A phenylalanine near the end of a helix lay in the middle of the site, flanked by other aromatic side chains, with a lysine-bearing loop just beyond. The target was an acetyltransferase of the isoleucine patch superfamily from Bacteroidales, and its partner was a four-helix minibinder of 74 residues.

Target sequence: MQGLRQYWWNLFVNGFLMSYLVPVGFRRFILNFMGAKIKGALHGHSAILTTKLQLAEGSFINRNCFIDNNAMITIGRNCSVGYKVTFITANHSMEYCDKRGGENQPSPIDIHDGCWIGANSTILPGTIIEKGCVIAAGSVVKGTCKTNRLYAGVPAKEIRQLD

Starting binder: SMEDKAKVLELFEQLKKTKDREERKKIIAEILRYLMREGNPNEESIEIGQEGLRNDFGFSDEEVDEIMNMVKSS

Computed backbone of the complex, before any changes:
Amino acid sequence: MQGLRQYWWNLFVNGFLMSYLVPVGFRRFILNFMGAKIKGALHGHSAILTTKLQLAEGSFINRNCFIDNNAMITIGRNCSVGYKVTFITANHSMEYCDKRGGENQPSPIDIHDGCWIGANSTILPGTIIEKGCVIAAGSVVKGTCKTNRLYAGVPAKEIRQLD
Amino acid sequence: SMEDKAKVLELFEQLKKTKDREERKKIIAEILRYLMREGNPNEESIEIGQEGLRNDFGFSDEEVDEIMNMVKSS
Repeated sequence: MQGLRQYWWNLFVNGFLMSYLVPVGFRRFILNFMGAKIKGALHGHSAILTTKLQLAEGSFINRNCFIDNNAMITIGRNCSVGYKVTFITANHSMEYCDKRGGENQPSPIDIHDGCWIGANSTILPGTIIEKGCVIAAGSVVKGTCKTNRLYAGVPAKEIRQLD
Repeated sequence: SMEDKAKVLELFEQLKKTKDREERKKIIAEILRYLMREGNPNEESIEIGQEGLRNDFGFSDEEVDEIMNMVKSS
């Protein structure tokens, strides 16, 4: 009955709990007692696949985000995640040409303190965003973003250092 | 389970209508019994949840202890 459990997760968490009618405090109360580690604000109309989320103090995830957290997503203190950001931890082996979406190979996402993730960005599996980075809106981010820098584009590239 | 999740929704609606502080604590404890059966909480996530009962719901340390004792005693 794996399909039924996933159906009820979506109805309960992504339908009810993510509704705007549910206050941020009640949303994290439910998720934390289910196993999440949410000290910041997870805003509504987002979707989350599991409880593998750490969201530290002073941080928020704004509306309409998609949180594919088959592996852990860790977001440090004082981060701002804009509207419609997509986090993807799922990945697959590309070993065989007859099925490039092969064996599951999820990788975690780690966003360090003080980052600003621009709206409509996509954060790919295994991404590390070091302290104090800004990701411009609409970017696709992979690999490591070095501390105190602005990144932009598809794929995102270092634009300039920030002080 | 499906029944457990439906029960939590009912209790949430009941909680919104309940003003009596002692009844609110009982409803919250009942919600927690269902949630902790279904999830995989650990010591850290539970501590964060208890902090939420203080910071988001306004319960005292003593009241949080009372709620958690209700969860354990059932």

Every structure and every effect on binding described here was computed by a structure prediction model, and none was measured. Each mutant was made from, and compared with, the baseline, meaning the best design up to that point.

The first mutation, K5M, replaced a lysine in binder helix 1 that rested against target F12. The mutant ranked higher and became the baseline. Methionine met the same ring, probably supplying a similar flexible chain without holding a charge beside a nonpolar surface.

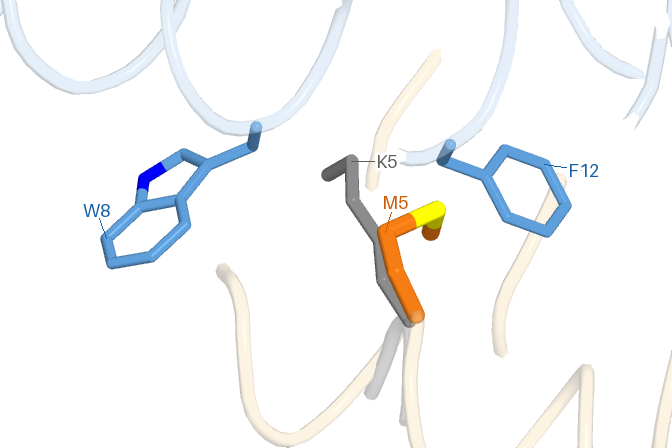
K5M beside target W8 and F12, with the old side chain in gray, the new one in orange and target residues in blue. Dashes in these pictures mark polar contacts in a single prediction; the text goes by what most predictions agree on, which may be fewer bonds.

G49A added a methyl group in helix 3, where glycine had only grazed target N32 and F33. By the model, this mutant was far less likely to bind. Alanine pressed on target F29, N32 and F33, while binder I31 lost target F29 and binder L53 lost target F33. The helix apparently lay too close to the target to take a side chain without disturbing its neighbors.

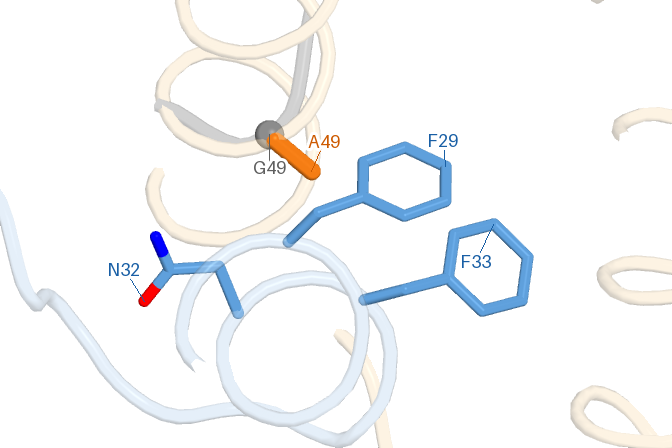
G49A with target F29, N32 and F33.

L35F and L53F enlarged two leucines together, one in helix 2 against target F12, I30 and M34, the other in helix 3 against target F29 and F33. The pair was inferior by the score. Binder F35 additionally reached target W8 and F16, and F53 kept its partners, but binder M2, L9 and I31 each lost a contact. Crowding was plausible, though this mutant could not assign it to either ring.

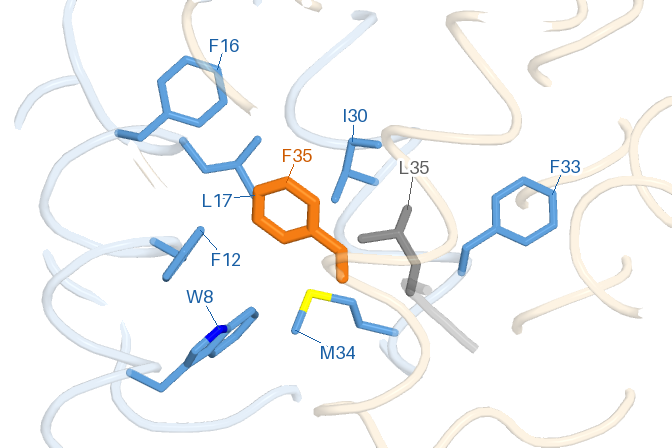
L35F among target W8, F12, F16, I30 and M34.

L9M altered a helix 1 leucine lying across target F12 and F16. It was predicted to be harmless but no help, and was not kept. Methionine touched both rings, suggesting that either aliphatic chain could cover them.

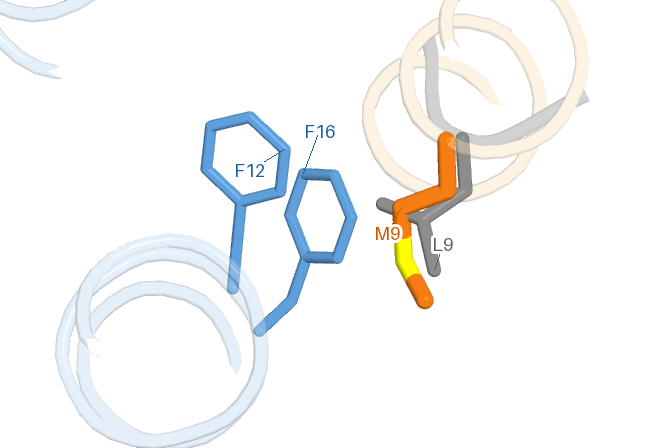
L9M with target F12 and F16.

V8W and N40Y changed a helix 1 valine touching target F12 and a loop asparagine whose backbone hydrogen-bonded to that of target M34. The mutant ranked far lower. The tryptophan reached target F12 and F16, and the tyrosine met target R5, W8 and M34, hydrogen-bonding to the arginine. However, the backbone bond disappeared, as did contacts made by binder M2, L9 and I31. One or both bulky rings may have shifted the binder out of its seat.

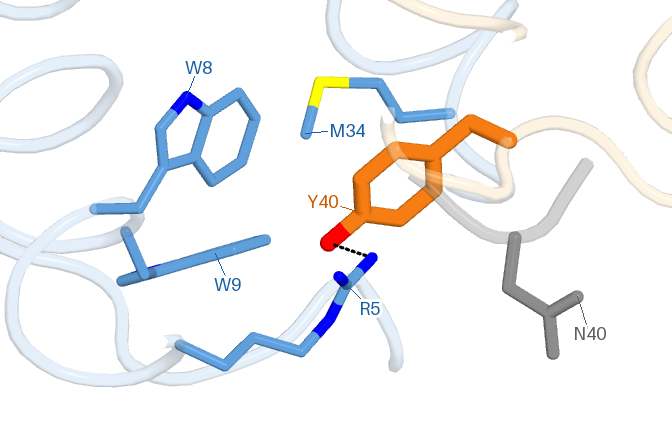
N40Y near target R5, W8, W9 and M34, with the old binder laid onto the new pose.

I28S put serine in place of a helix 2 isoleucine that leaned on target F29. It was predicted to be very harmful. Serine made no consistent contact with the target, and its short polar chain probably left part of the aromatic ring uncovered.

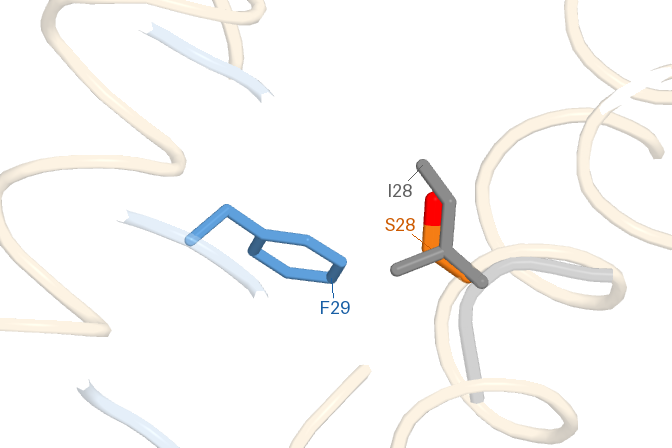
I28S with target F29.

V8D exchanged the binder valine beside target F12 for an acid. The mutant was less likely to bind, by the model. Aspartate merely brushed target W8, and contacts along helix 1 rearranged. A carboxylate is costly to strip of water, and these aromatic surroundings presumably offered little in return.

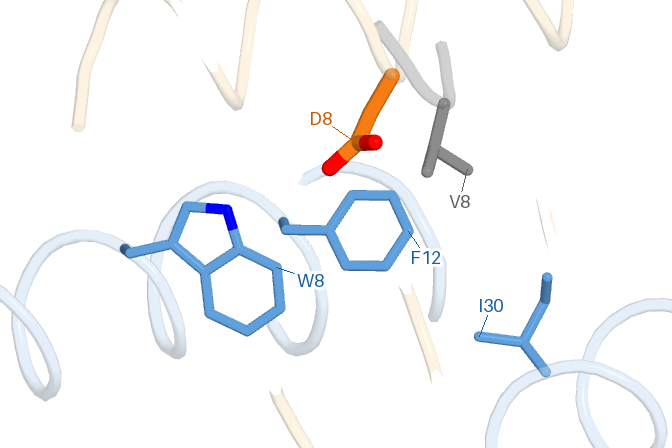
V8D near target W8, F12 and I30.

S45I replaced a helix 3 serine that sat against target G35 and hydrogen-bonded to the backbone of target N32. The result was far inferior by the score. Isoleucine touched target G35 and K37 but could not make that bond, and binder I28 and I31 both came away from target F29. A branched chain so near the target backbone may have pried the surfaces apart.

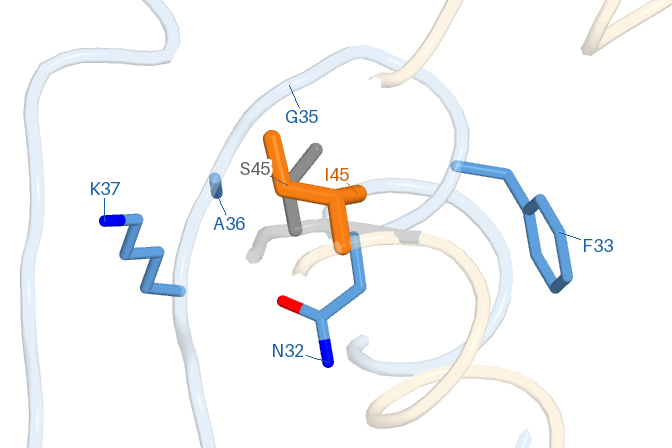
S45I with target N32, G35, A36 and K37.

I31W introduced an indole in helix 2, where isoleucine had contacted target F29. This mutant ranked lower. Tryptophan spanned target F26 and F29, while farther off binder N40 lost its backbone bond and binder S45 changed hydrogen-bond partners. The ring may have been too large, although the contacts alone did not establish a cause.

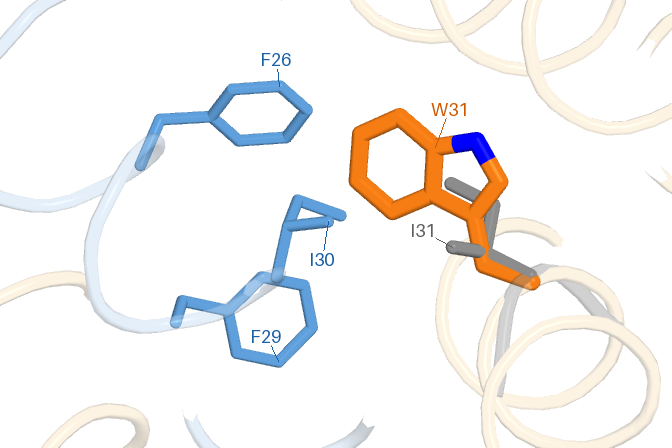
I31W beside target F26, F29 and I30.

L35F was then made alone, at the leucine touching target F12, I30 and M34. It ranked level with the baseline, and leucine stayed. The ring extended to target W8, F16 and L17, but binder M2, L9 and I31 again lost contacts, so gains and losses may have cancelled. The earlier double mutant's decline therefore pointed to L53F, by itself or in combination.

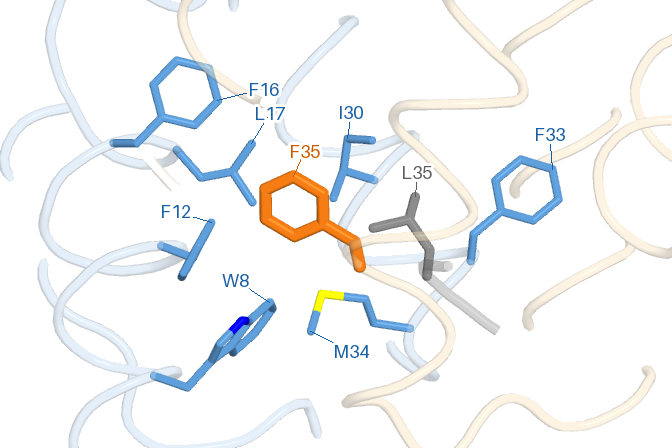
L35F with target W8, F12, F16, L17, I30 and M34.

G49L placed leucine at the helix 3 glycine that skimmed target N32 and F33. The mutant ranked far lower, and the model could not settle on a reliable arrangement of the complex. There were no contacts to interpret, but the outcome agreed with that of alanine in suggesting a lack of room.

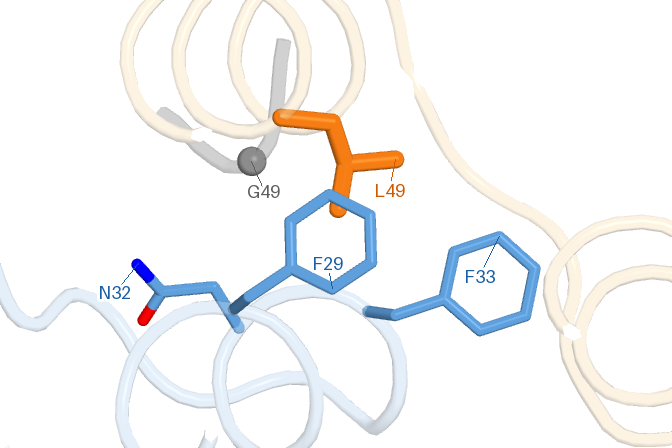
G49L with target F29, N32 and F33.

F12R and I28V changed the binder's helix 1 phenylalanine, which lay against target F16 and F26, and shortened the isoleucine on target F29. Together they were predicted to be neutral, and neither was carried forward. Both new residues retained those partners, and binder E38 gained a backbone hydrogen bond with target R5. Arginine's long hydrocarbon stem probably stood in for the ring, while valine preserved the nonpolar contact that serine had lost.

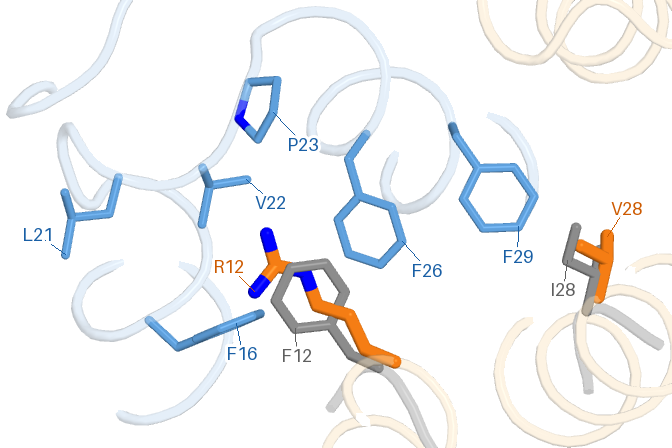
F12R and I28V near target F16, F26 and F29.

Q50F and F57Q both lay in helix 3, where the glutamine scarcely reached target F33 and the phenylalanine nestled against target F26 and F29. The mutant was inferior by the score. Binder F50 engaged target F33, but Q57 only brushed target G25 and F26, and binder I28 and I31 also lost target F29. Uncovering that ring was a likely cost, although the two mutations were not separated.

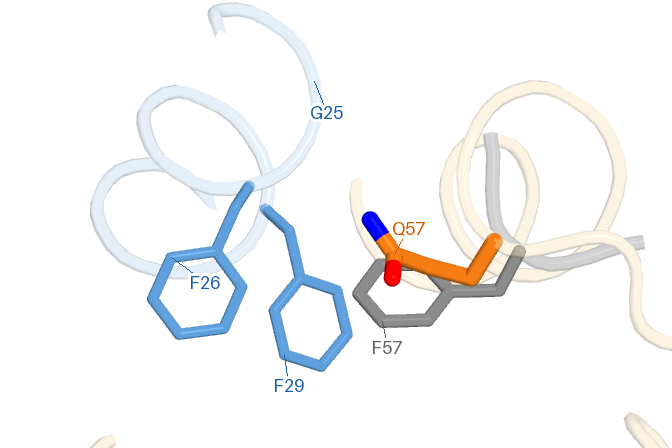
F57Q with target G25, F26 and F29.

F12M and Q50M substituted methionine for both the binder phenylalanine on target F16 and F26 and the glutamine at the edge of target F33. By the model, the mutant was more likely to bind, and both mutations entered the baseline. The methionines made much the same contacts as their predecessors. Elsewhere, binder L35 and P41 closed onto target F33, binder S45 moved its hydrogen bonding from target N32 to the loop backbone at G35, and binder N40 lost its backbone bond. Flexible side chains may have allowed a closer fit, but neither could be credited alone, and a similar loop shift had accompanied the lower-ranking I31W.

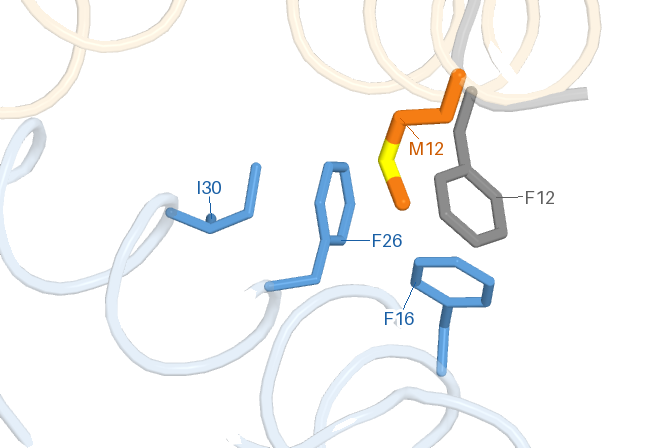
F12M beside target F16, F26 and I30.

I46Q changed a helix 3 isoleucine in marginal contact with target F33. It was predicted to be harmful. Glutamine touched the ring just as lightly, so the contacts did not explain the result. Isoleucine may have supported the binder's own fold.

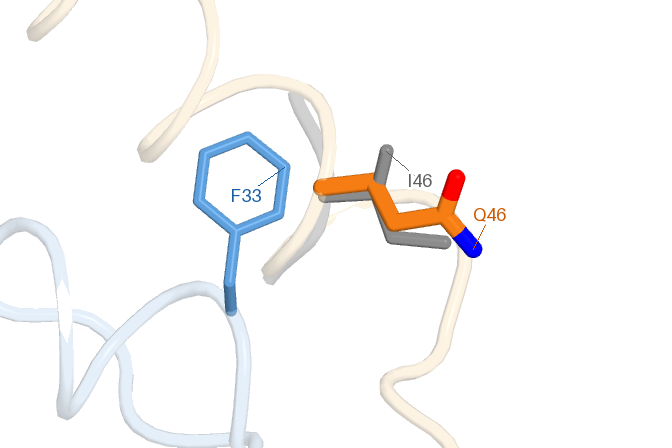
I46Q with target F33.

E51D shortened a helix 3 glutamate that hardly reached target K39. The mutant was equivalent by the score and was not adopted. Aspartate had no persistent partner on the target, suggesting that this glancing approach of opposite charges had contributed little.

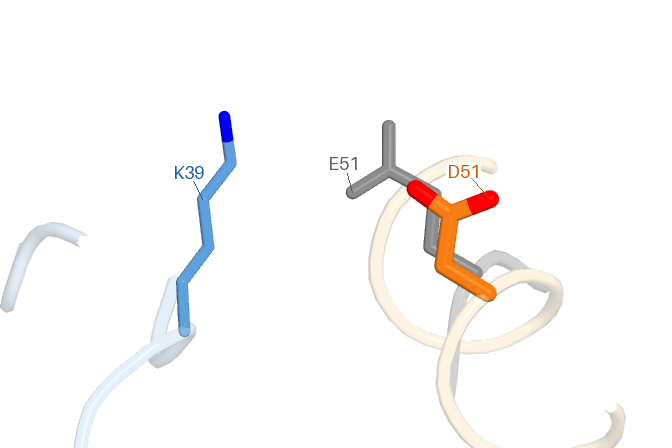
E51D with target K39.

P41Y replaced the proline in the loop between binder helices 2 and 3, which now rested on target F33. The mutant was much less likely to bind, by the model. Tyrosine only skimmed target F33, M34 and G35. Binder N40 regained its backbone bond, but binder L35 left target F33 and binder S45 lost its bonds to target G35 and A36. Proline's compact, rigid ring had probably held the loop in a shape that suited these contacts.

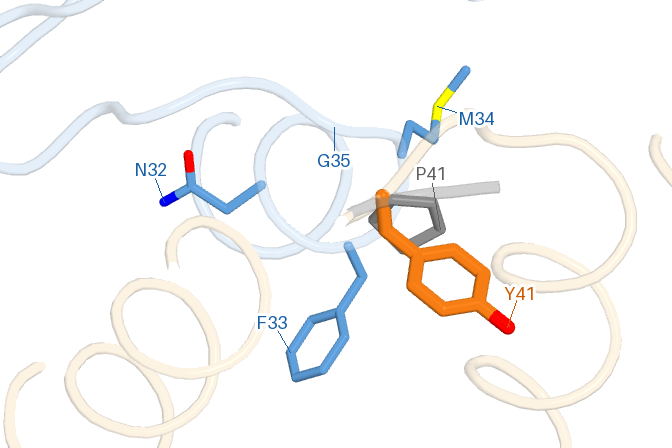
P41Y near target N32, F33, M34 and G35.

L32I moved the branch point of a helix 2 side chain that bridged target F29 and F33. The mutant was superior by the score and became the baseline. Isoleucine met the same two rings, so the contacts gave no explanation, though its shape may have fitted them more closely.

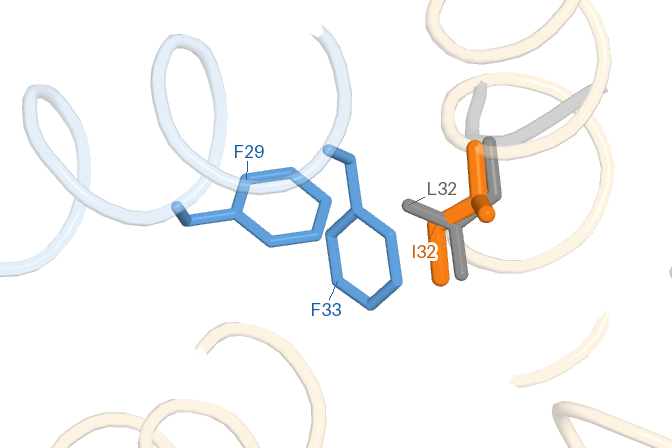
L32I with target F29 and F33.

S45A removed the hydroxyl through which the binder serine bonded to the backbone of target G35 and A36. It was predicted to be harmless, with no gain, and serine was retained. Alanine still lay against target G35 without either bond, which suggested that the earlier isoleucine had suffered more from its bulk than from the missing hydroxyl.

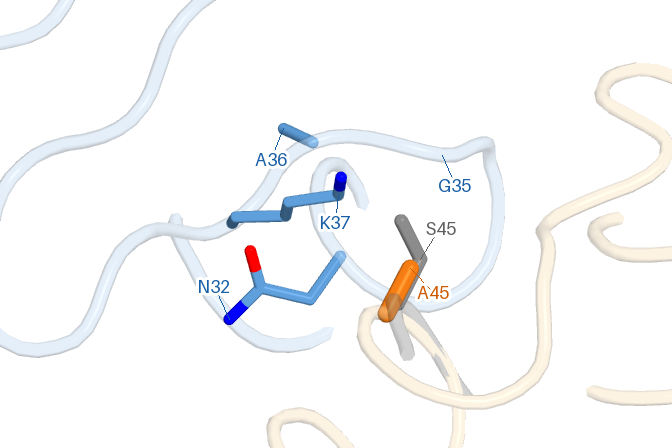
S45A with target N32, G35, A36 and K37.

The best design overall carried K5M, F12M, L32I and Q50M. It ranked far higher than the starting binder, and its interface was predicted with confidence.

Final binder: SMEDMAKVLELMEQLKKTKDREERKKIIAEIIRYLMREGNPNEESIEIGMEGLRNDFGFSDEEVDEIMNMVKSS

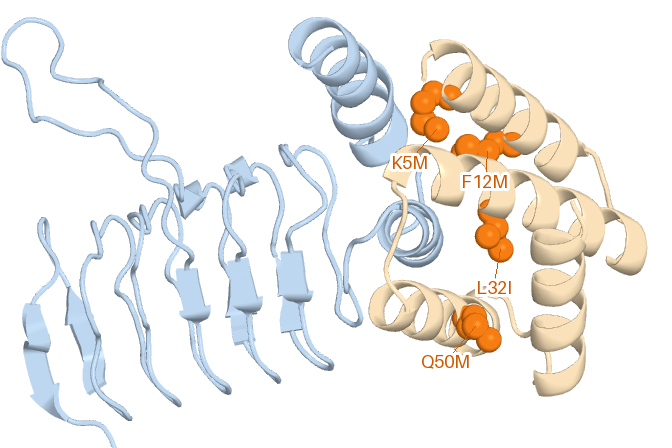
The whole final complex, with the target in pale blue, the binder in pale orange and the side chains that differ from the start as orange spheres.

The predictions favored a binder that covered the target's aromatic rings with nonpolar side chains of fitting size. Binder positions 28, 31, 32, 53 and 57 surrounded target F29, and positions 32, 35, 36, 41, 53 and 68 enclosed target F33. Branched aliphatic residues suited this center, with isoleucine preferred to leucine at 32, along with proline at 41 and, on the evidence of a double mutant, phenylalanine at 57. Helix 1 covered target W8, F12, F16 and F26 and was more accommodating: methionine was favored at 5 and accepted at 9 and 12, while valine served at 8. Charge lay at the rim, where binder E38, E44 and D56 formed modelled salt bridges with target R5, K37 and R28, respectively, although no mutant tested them.

Where helix 3 ran close to the target, the predictions favored glycine at 49 and serine or alanine at 45. They disfavored larger residues at either position, the polar replacements tried at 8, 28 and 46, and large rings at 31 and 41. Aromatic additions often reached more of the target without ranking higher, so the preferred designs kept target F29 and F33 covered without crowding the side chains around them.